# Mutating a nanobody against the toxin YoeB

Target, toxin YoeB from a Candidatus Uhrbacteria bacterium: MPPEILRITEKKHIIPYLEARQLMQQYEKVKAQLLSGDTFRTSFKELNPQNSGIWSFRINKQFRAHSIFNGNTLRVYKIDNHQ

Starting nanobody (VHH): QVQLVESGGGLVQAGGSLRLSCAVSGRTLSNFDGGWFRQAPGKEREFVATIIWFGSRTLYADSVKGRFTISRDTAKNMVFLQMNSLKIEDTALYYCAVTFAWSKGFNIEPSDYQYWGQGTQVTVSS

Predicted starting complex, target first:
């Protein structure tokens, strides 16, 4: 079971990457869903291998975020373009 | 770069009012959390007020509750502190702070904030 998400942060390059691709509105919607506890609509799941500590969530059909926990803070470090 | 510039400080008589403003620049904006802290000479920096974007919630230090109101204008990238019924004890350097790290909780510690202004002086006289 993942920790409860109480805060979401991003590494430096994440927001510029999202802005350049006009993804900020969708990303902000997903962040709000994660903070409200909605792991279903966001497809929030831990990636293989087991206990990787890497958690994925969908921004839209093409893009996912990869993240890690520090306590109850979810830190987004990578945006993946899943074409 | 993100920069914060406070304004609206000054000298005011006890019982008076001031409105502090904080202009946030250097980023095309997403929504953010704001806060105000203050530091009097010889004292530690203390929490005054916070406003959380998620859920539009506010929290105040007990010493200012009922007298001060924090607000923000996200479209203009501004944070405000309305200070009413000012007391001599409110004399301090007031700092604006913001973070783009969204939170469910209240941001009451300085370490909760990513960016800080240089401060604006508020001096309350009798």
């Amino acid at each position: 079971m993942p920790p409860e998400i109480l805060r979401i942060t991003e590494k430096k390059h994440i927001i510029p990457y999202l802005e350049a691709r006009q993804l900020m509105q969708q990303y902000e919607k997903v962040k709000a869903q994660l903070l409200s506890g909605d792991t279903f609509r966001t497809s929030f799941k831990e990636l293989n291998p087991q206990n990787s500590g890497i958690w994925s969530f969908r921004i839209n059909k093409q893009f996912r975020a990869h993240s890690i926990f520090n306590g109850n803070t979810l830190r987004v470090y990578k945006i993946d373009n899943h074409q | 770069q993100v920069q914060l510039v406070e304004s609206g400080g000054g000298l005011v008589q006890a019982g008076g009012s001031l409105r502090l403003s904080c202009a946030v620049s250097g980023r095309t904006l997403s929504n953010f959390d704001g806060g105000w802290f203050r530091q009097a000479p010889g004292k530690e920096r203390e929490f005054v007020a916070t406003i959380i974007w998620f859920g539009s919630r506010t929290l105040y230090a007990d010493s200012v509750k009922g007298r001060f109101t924090i607000s923000r204008d996200t479209a203009k990238n501004m944070v405000f502190l309305q200070m009413n019924s000012l007391k001599i004890e409110d004399t301090a350097l007031y700092y604006c702070a913001v973070t783009f790290a969204w939170s469910k909780g209240f941001n009451i510690e300085p370490s909760d904030y990513q960016y800080w202004g240089q401060g604006t002086q508020v001096t309350v006289s009798s």

The site combined a target strand (R7 to E10), the loop before it (E4 to L6) and helical surfaces spanning I15 to S36. The nanobody's CDR3 lay along the loop and strand, while CDR1 and CDR2 met the helices. Numbering is sequential along each chain, not by an antibody scheme.

All structures and binding outcomes here were computed, not measured. Each variant added one nanobody mutation to the best design so far and was compared with it.

## 1. S to H at position 103

S103 in CDR3 rested against target R7. Histidine was predicted to be harmful, and the variant had no reliable binding pose. The ring may have been too bulky beside the arginine.

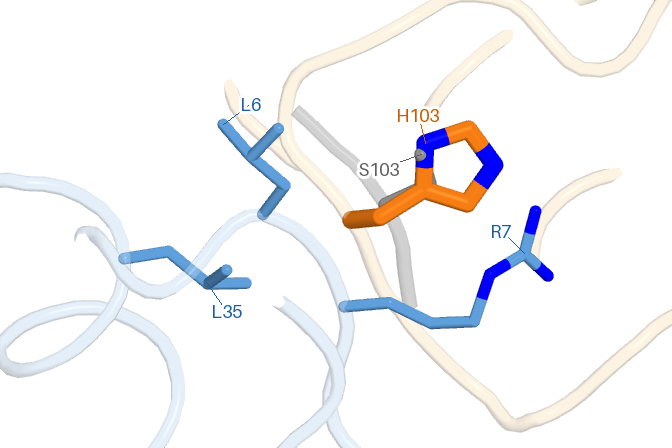
S to H at position 103 near target L6, R7 and L35, with the old side chain gray, the new one orange and target residues blue. The close-ups each come from a single predicted structure, whose polar contacts are dashed; the discussion ignores those that don't recur across predictions.

## 2. K to F at position 104

K104 in CDR3 formed a salt bridge with target E4, paired backbones with L6, packed against L6 and L35, and hydrogen-bonded to the L35 backbone. Phenylalanine was expected to reduce affinity sharply. No dependable pose emerged, plausibly because a ring offers greasy surface but no charged tip.

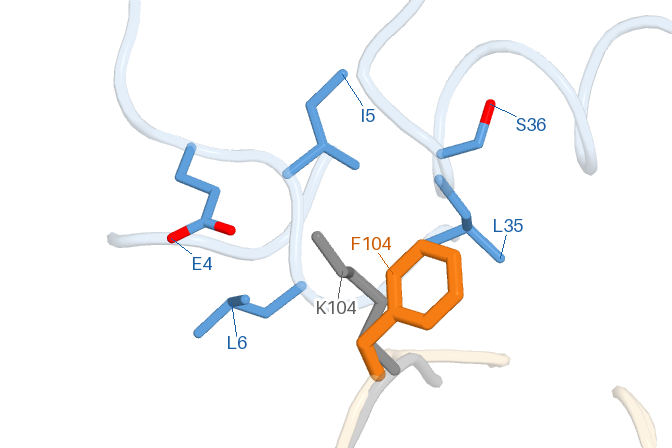
K to F at position 104, overlaid on the earlier pose, with target E4, L6 and L35.

## 3. W to Y at position 102

W102 in CDR3 made a backbone hydrogen bond with target I8 and lay against E28, K31, A32 and L35. Although still aromatic, tyrosine was predicted to be very harmful. The placement became uncertain, suggesting that aromatic character alone was not enough here.

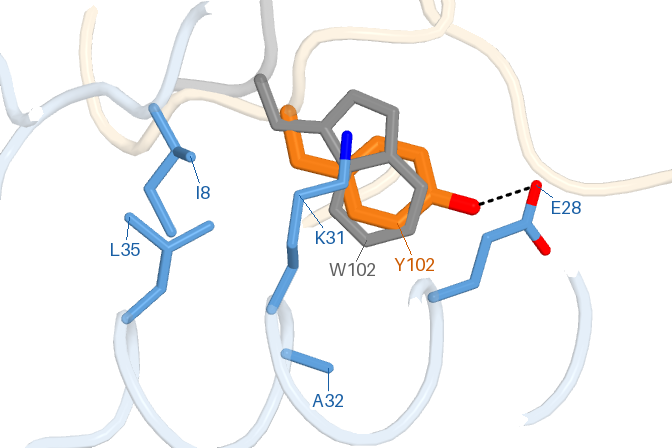
W to Y at position 102, with target I8, E28, K31, A32 and L35.

## 4. W to D at position 102

The same tryptophan, between the target's strand and helix, became aspartate. A large loss of affinity was expected, and the complex could not be modelled with confidence. A charge was probably costly to bury near target I8 and L35.

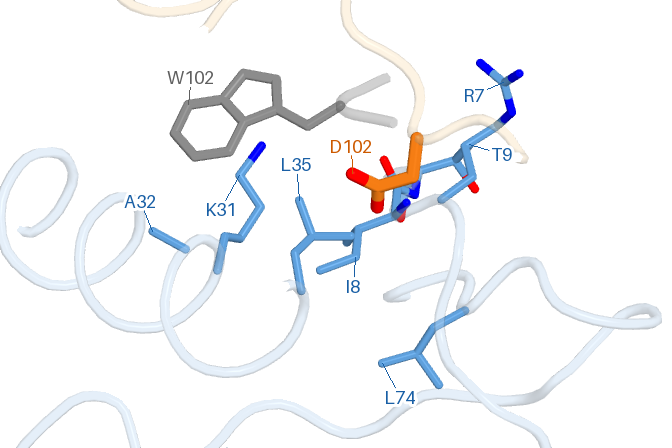
W to D at position 102, overlaid on the earlier pose, with target I8, K31 and L35.

## 5. S to E at position 103

Glutamate replaced the serine beside target R7. The prediction was strongly harmful, with no trustworthy pose to show a salt bridge. Together with histidine, this suggested that small size mattered more than complementary charge.

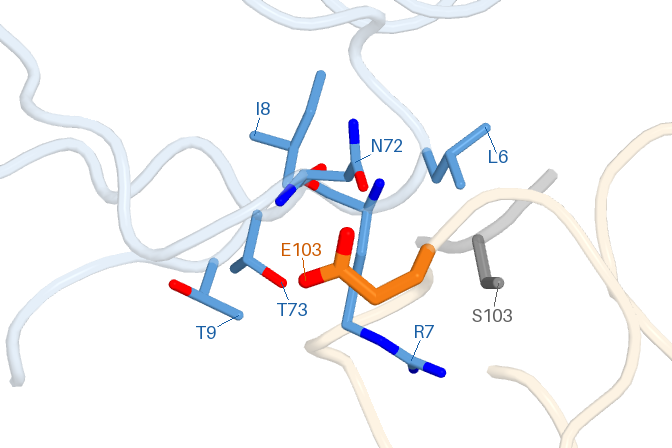
S to E at position 103, overlaid on the earlier pose, with target L6, R7 and I8.

## 6. K to Q at position 104

Glutamine took the place of the lysine that reached target E4, L6 and L35. It was expected to reduce affinity greatly and gave no settled pose. Like phenylalanine, it lacked a positive charge, so the E4 salt bridge was probably important.

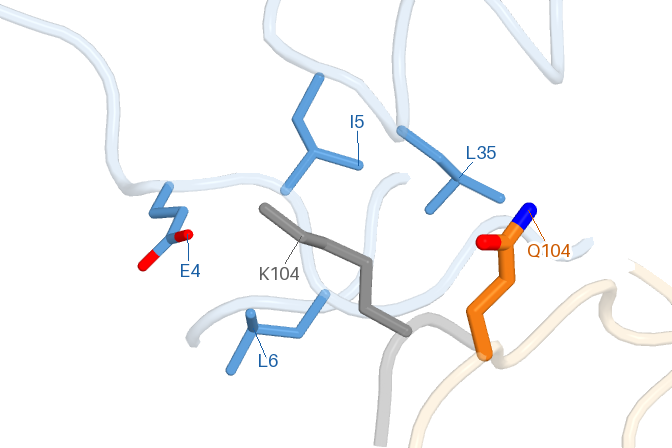
K to Q at position 104, overlaid on the earlier pose, with target E4, L6 and L35.

## 7. T to S at position 28

T28 in CDR1 leaned on target E19. Removing its methyl group was predicted to be helpful, and this variant became the best design so far.

S28 had no consistent target contact. Instead, nanobody L29 met target E19 and nanobody N31 packed against target E28, while S103 lost its packing on target R7. The smaller residue may have let CDR1 settle differently.

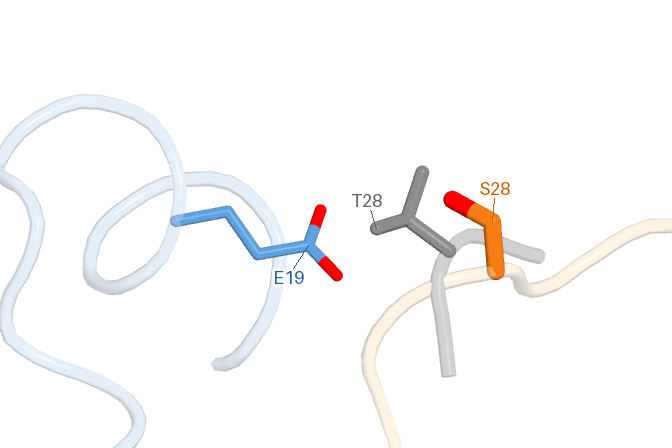
T to S at position 28, with target E19.

## 8. A to R at position 101

A101 in CDR3 touched target R7 and T9, and its backbone hydrogen-bonded to R7. Arginine was predicted to be very harmful, leaving the pose unresolved. Repulsion from target R7 was one possible cause.

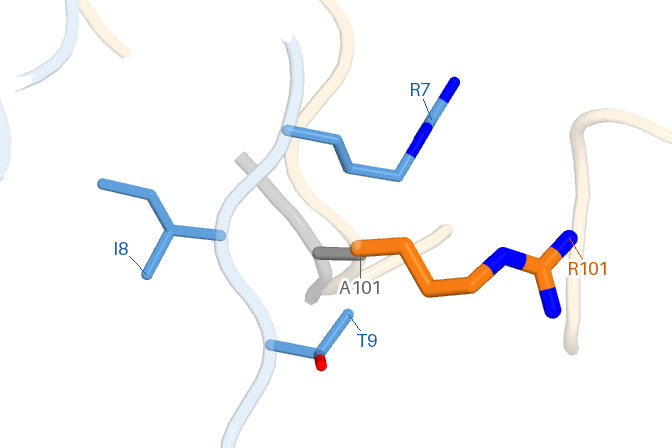
A to R at position 101, overlaid on the earlier pose, with target R7, I8 and T9.

## 9. F to M at position 54

F54 in CDR2 covered target A32, L35 and S36. With methionine, affinity was expected to fall steeply. No convincing pose was found, perhaps because a flexible chain could not stand in for a flat, rigid ring.

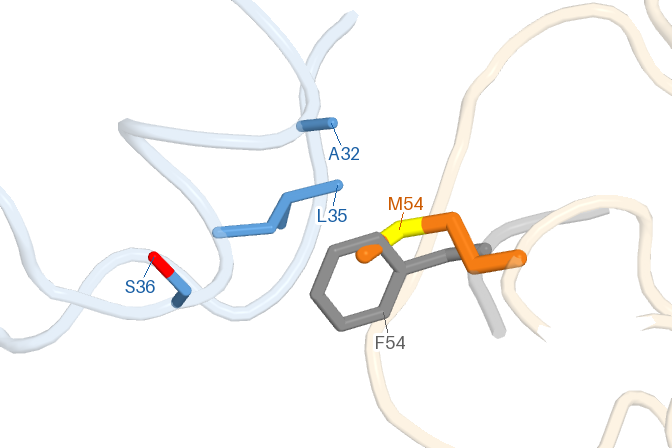
F to M at position 54, with target A32, L35 and S36.

## 10. A to H at position 101

The alanine against target R7 and T9 became histidine. This was predicted to be harmless but no real gain, so it was not kept. H101 retained packing on T9 and lost both interactions with R7. Evidently a larger residue could be accommodated, so size alone did not explain the arginine result.

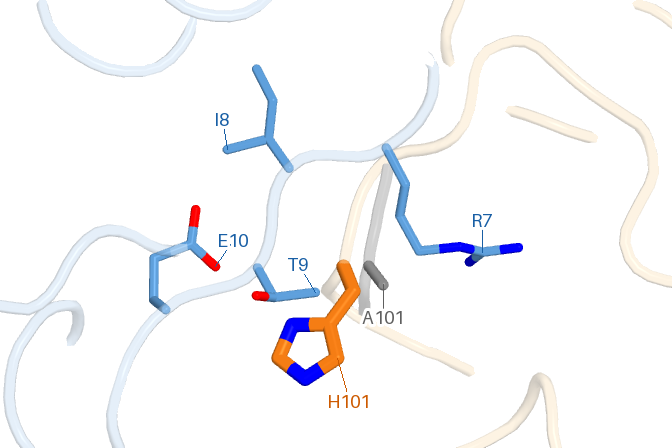
A to H at position 101, with target R7, T9 and E10.

## 11. W to V at position 102

Valine replaced the tryptophan that paired with target I8 and contacted E28, K31, A32 and L35. It was expected to enhance affinity greatly, and the variant, still carrying S28, became the best design so far.

V102 kept the backbone bond to I8 but gave up the helix contacts. Nanobody W53 in CDR2 moved onto target E28, K31 and A32. Nanobody N31 lost its backbone bond to E28, and A101 its packing on target R7 and T9.

Valine favors strand geometry and may have supported the backbone pairing while making room for W53. That would fit the earlier results, since tyrosine was still bulky and aspartate was charged and poorly suited to strands.

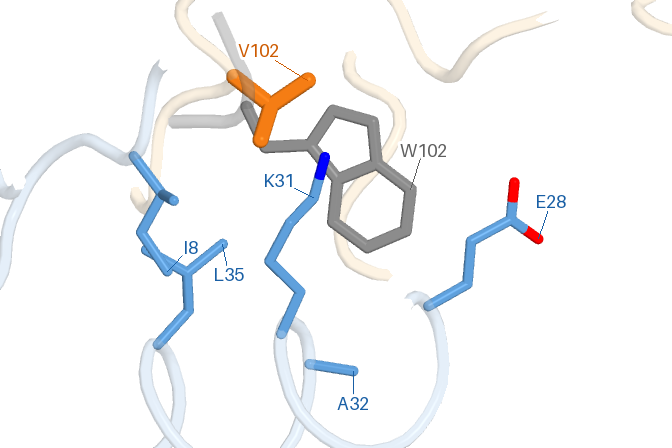
W to V at position 102, with target I8, E28, K31, A32 and L35.

## 12. F to I at position 54

The phenylalanine over target A32, L35 and S36 became isoleucine. This mutation was predicted to be highly harmful. I54 still reached A32 and L35 but not S36, and a new hydrogen bond from nanobody N31 to target K31 did not compensate. As with methionine, hydrophobicity seemed insufficient without the ring's broad face.

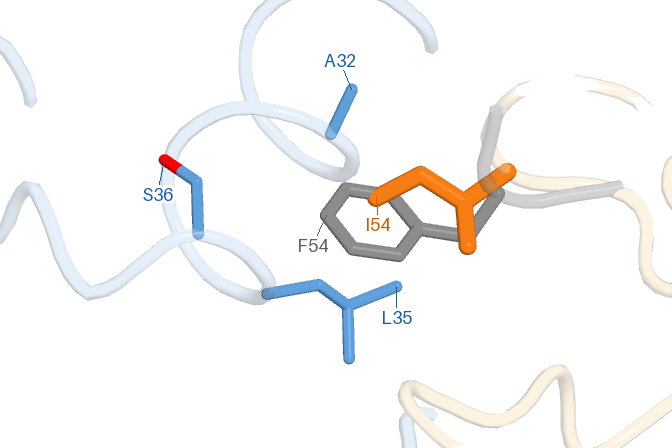
F to I at position 54, with target A32, L35 and S36.

## 13. N to W at position 107

N107 in CDR3 hydrogen-bonded to target R7. Tryptophan was expected to reduce affinity substantially.

W107 merely packed against R7. Nanobody A101 lost its backbone bond to R7, N31 its bond to target E28, and W53 its contact with target L35. Gains between A101 and target T9, and between K104 and the target L35 backbone, fell short. The ring probably disturbed the polar network around R7.

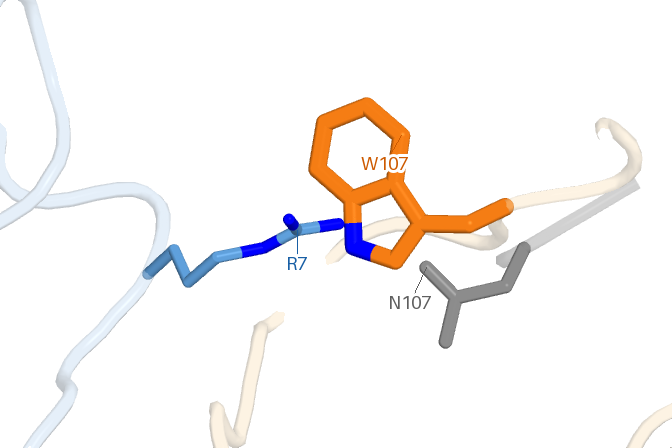
N to W at position 107, with target R7.

## 14. A to L at position 101

By now A101 held target R7 only through its backbone. Leucine was predicted to be severely harmful, with no credible pose. Its branched shape may have fitted worse than flat histidine, but histidine was tried alongside W102, and the contacts did not explain the difference.

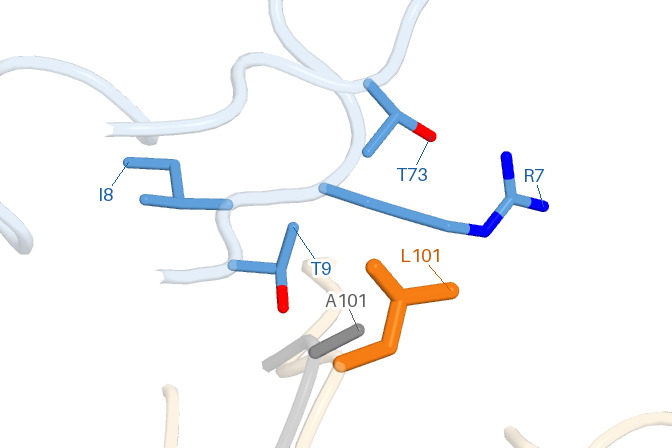
A to L at position 101, with target R7, I8 and T9.

## 15. N to L at position 31

N31 in CDR1 hydrogen-bonded to and packed against target E28. Leucine was expected to leave affinity about unchanged and was not adopted. L31 touched target M24, E28 and K31, so wider packing apparently offset the lost hydrogen bond.

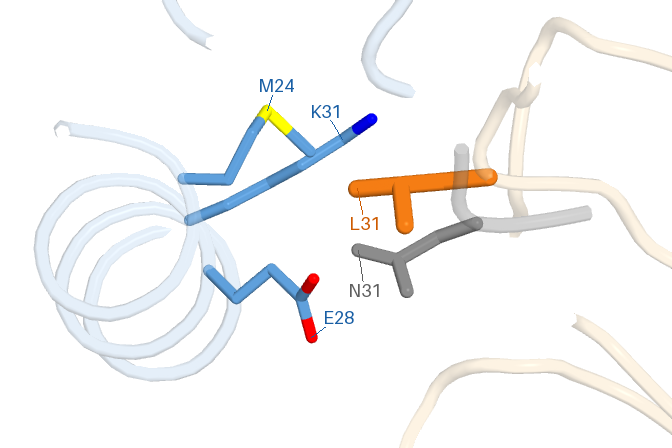
N to L at position 31, with target M24, E28 and K31.

## 16. S to G at position 30

S30 in CDR1 only grazed target M24. Glycine was predicted to be helpful and joined S28 and V102 in the best design so far.

G30 itself just brushed target I15. However, nanobody S28 now packed on target P16, and nanobody N31 gained packing and a hydrogen bond with target K31. Glycine's backbone freedom may have let these neighbors fit more closely.

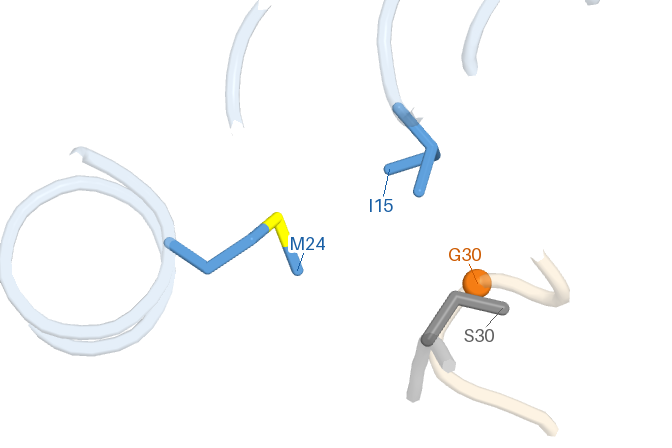
S to G at position 30, with target I15 and M24.

## 17. T to D at position 99

T99 in CDR3 made only glancing contact with target R7. For aspartate, the prediction was a large reduction in affinity.

D99 did form a salt bridge with R7, and nanobody A101 gained packing on target T9, while N31 lost its packing on target K31. These contacts did not explain so large a drop. Possibly a second acid was unfavorable where nanobody D112 already paired with R7.

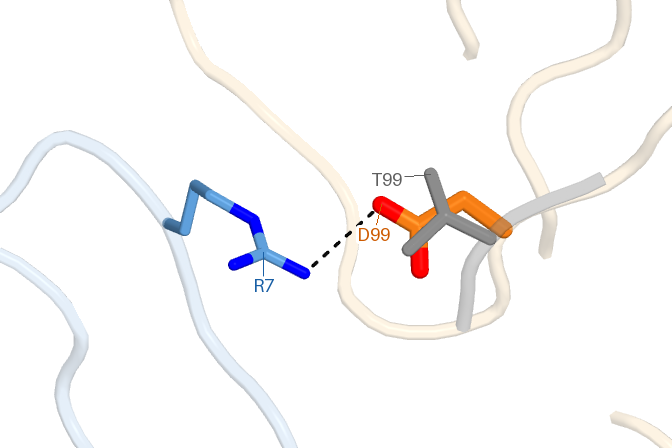
T to D at position 99, with target R7.

## The final design

The best design overall was variant 16, combining T to S at position 28, S to G at position 30 and W to V at position 102. It had a confidently modelled interface and was expected to bind far better than the starting nanobody.

Final sequence: QVQLVESGGGLVQAGGSLRLSCAVSGRSLGNFDGGWFRQAPGKEREFVATIIWFGSRTLYADSVKGRFTISRDTAKNMVFLQMNSLKIEDTALYYCAVTFAVSKGFNIEPSDYQYWGQGTQVTVSS

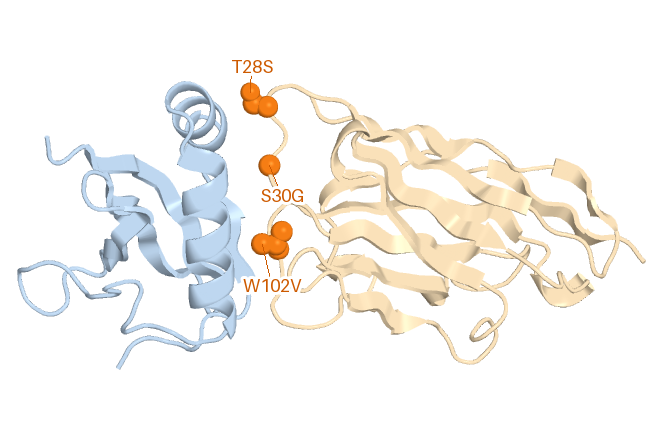
The whole final complex, with the target pale blue, the nanobody pale orange and side chains that differ from the start as orange spheres.

## What this target wants from a binder

The predictions favored a CDR3 whose backbone paired with target L6 and I8. That stretch did best with a compact, nonpolar valine at 102, a small serine at 103, and a lysine at 104 reaching target E4 and L35. Target R7 was held by nanobody N107, D112 and the backbone of A101.

On the helices, the predictions favored aromatic CDR2 residues, with W53 over target E28, K31, A32 and L35, and F54 over A32, L35 and S36. CDR1 preferred small residues at 28 and 30, and S28 ended up against target P16 and hydrogen-bonded to E19. Position 31 accepted either asparagine or leucine.

The predictions argued against replacing the charge at nanobody position 104 or the ring at 54, and against tyrosine or aspartate at 102. Near target R7, they disfavored acids at 99 or 103, histidine at 103, arginine or leucine at 101, and tryptophan at 107.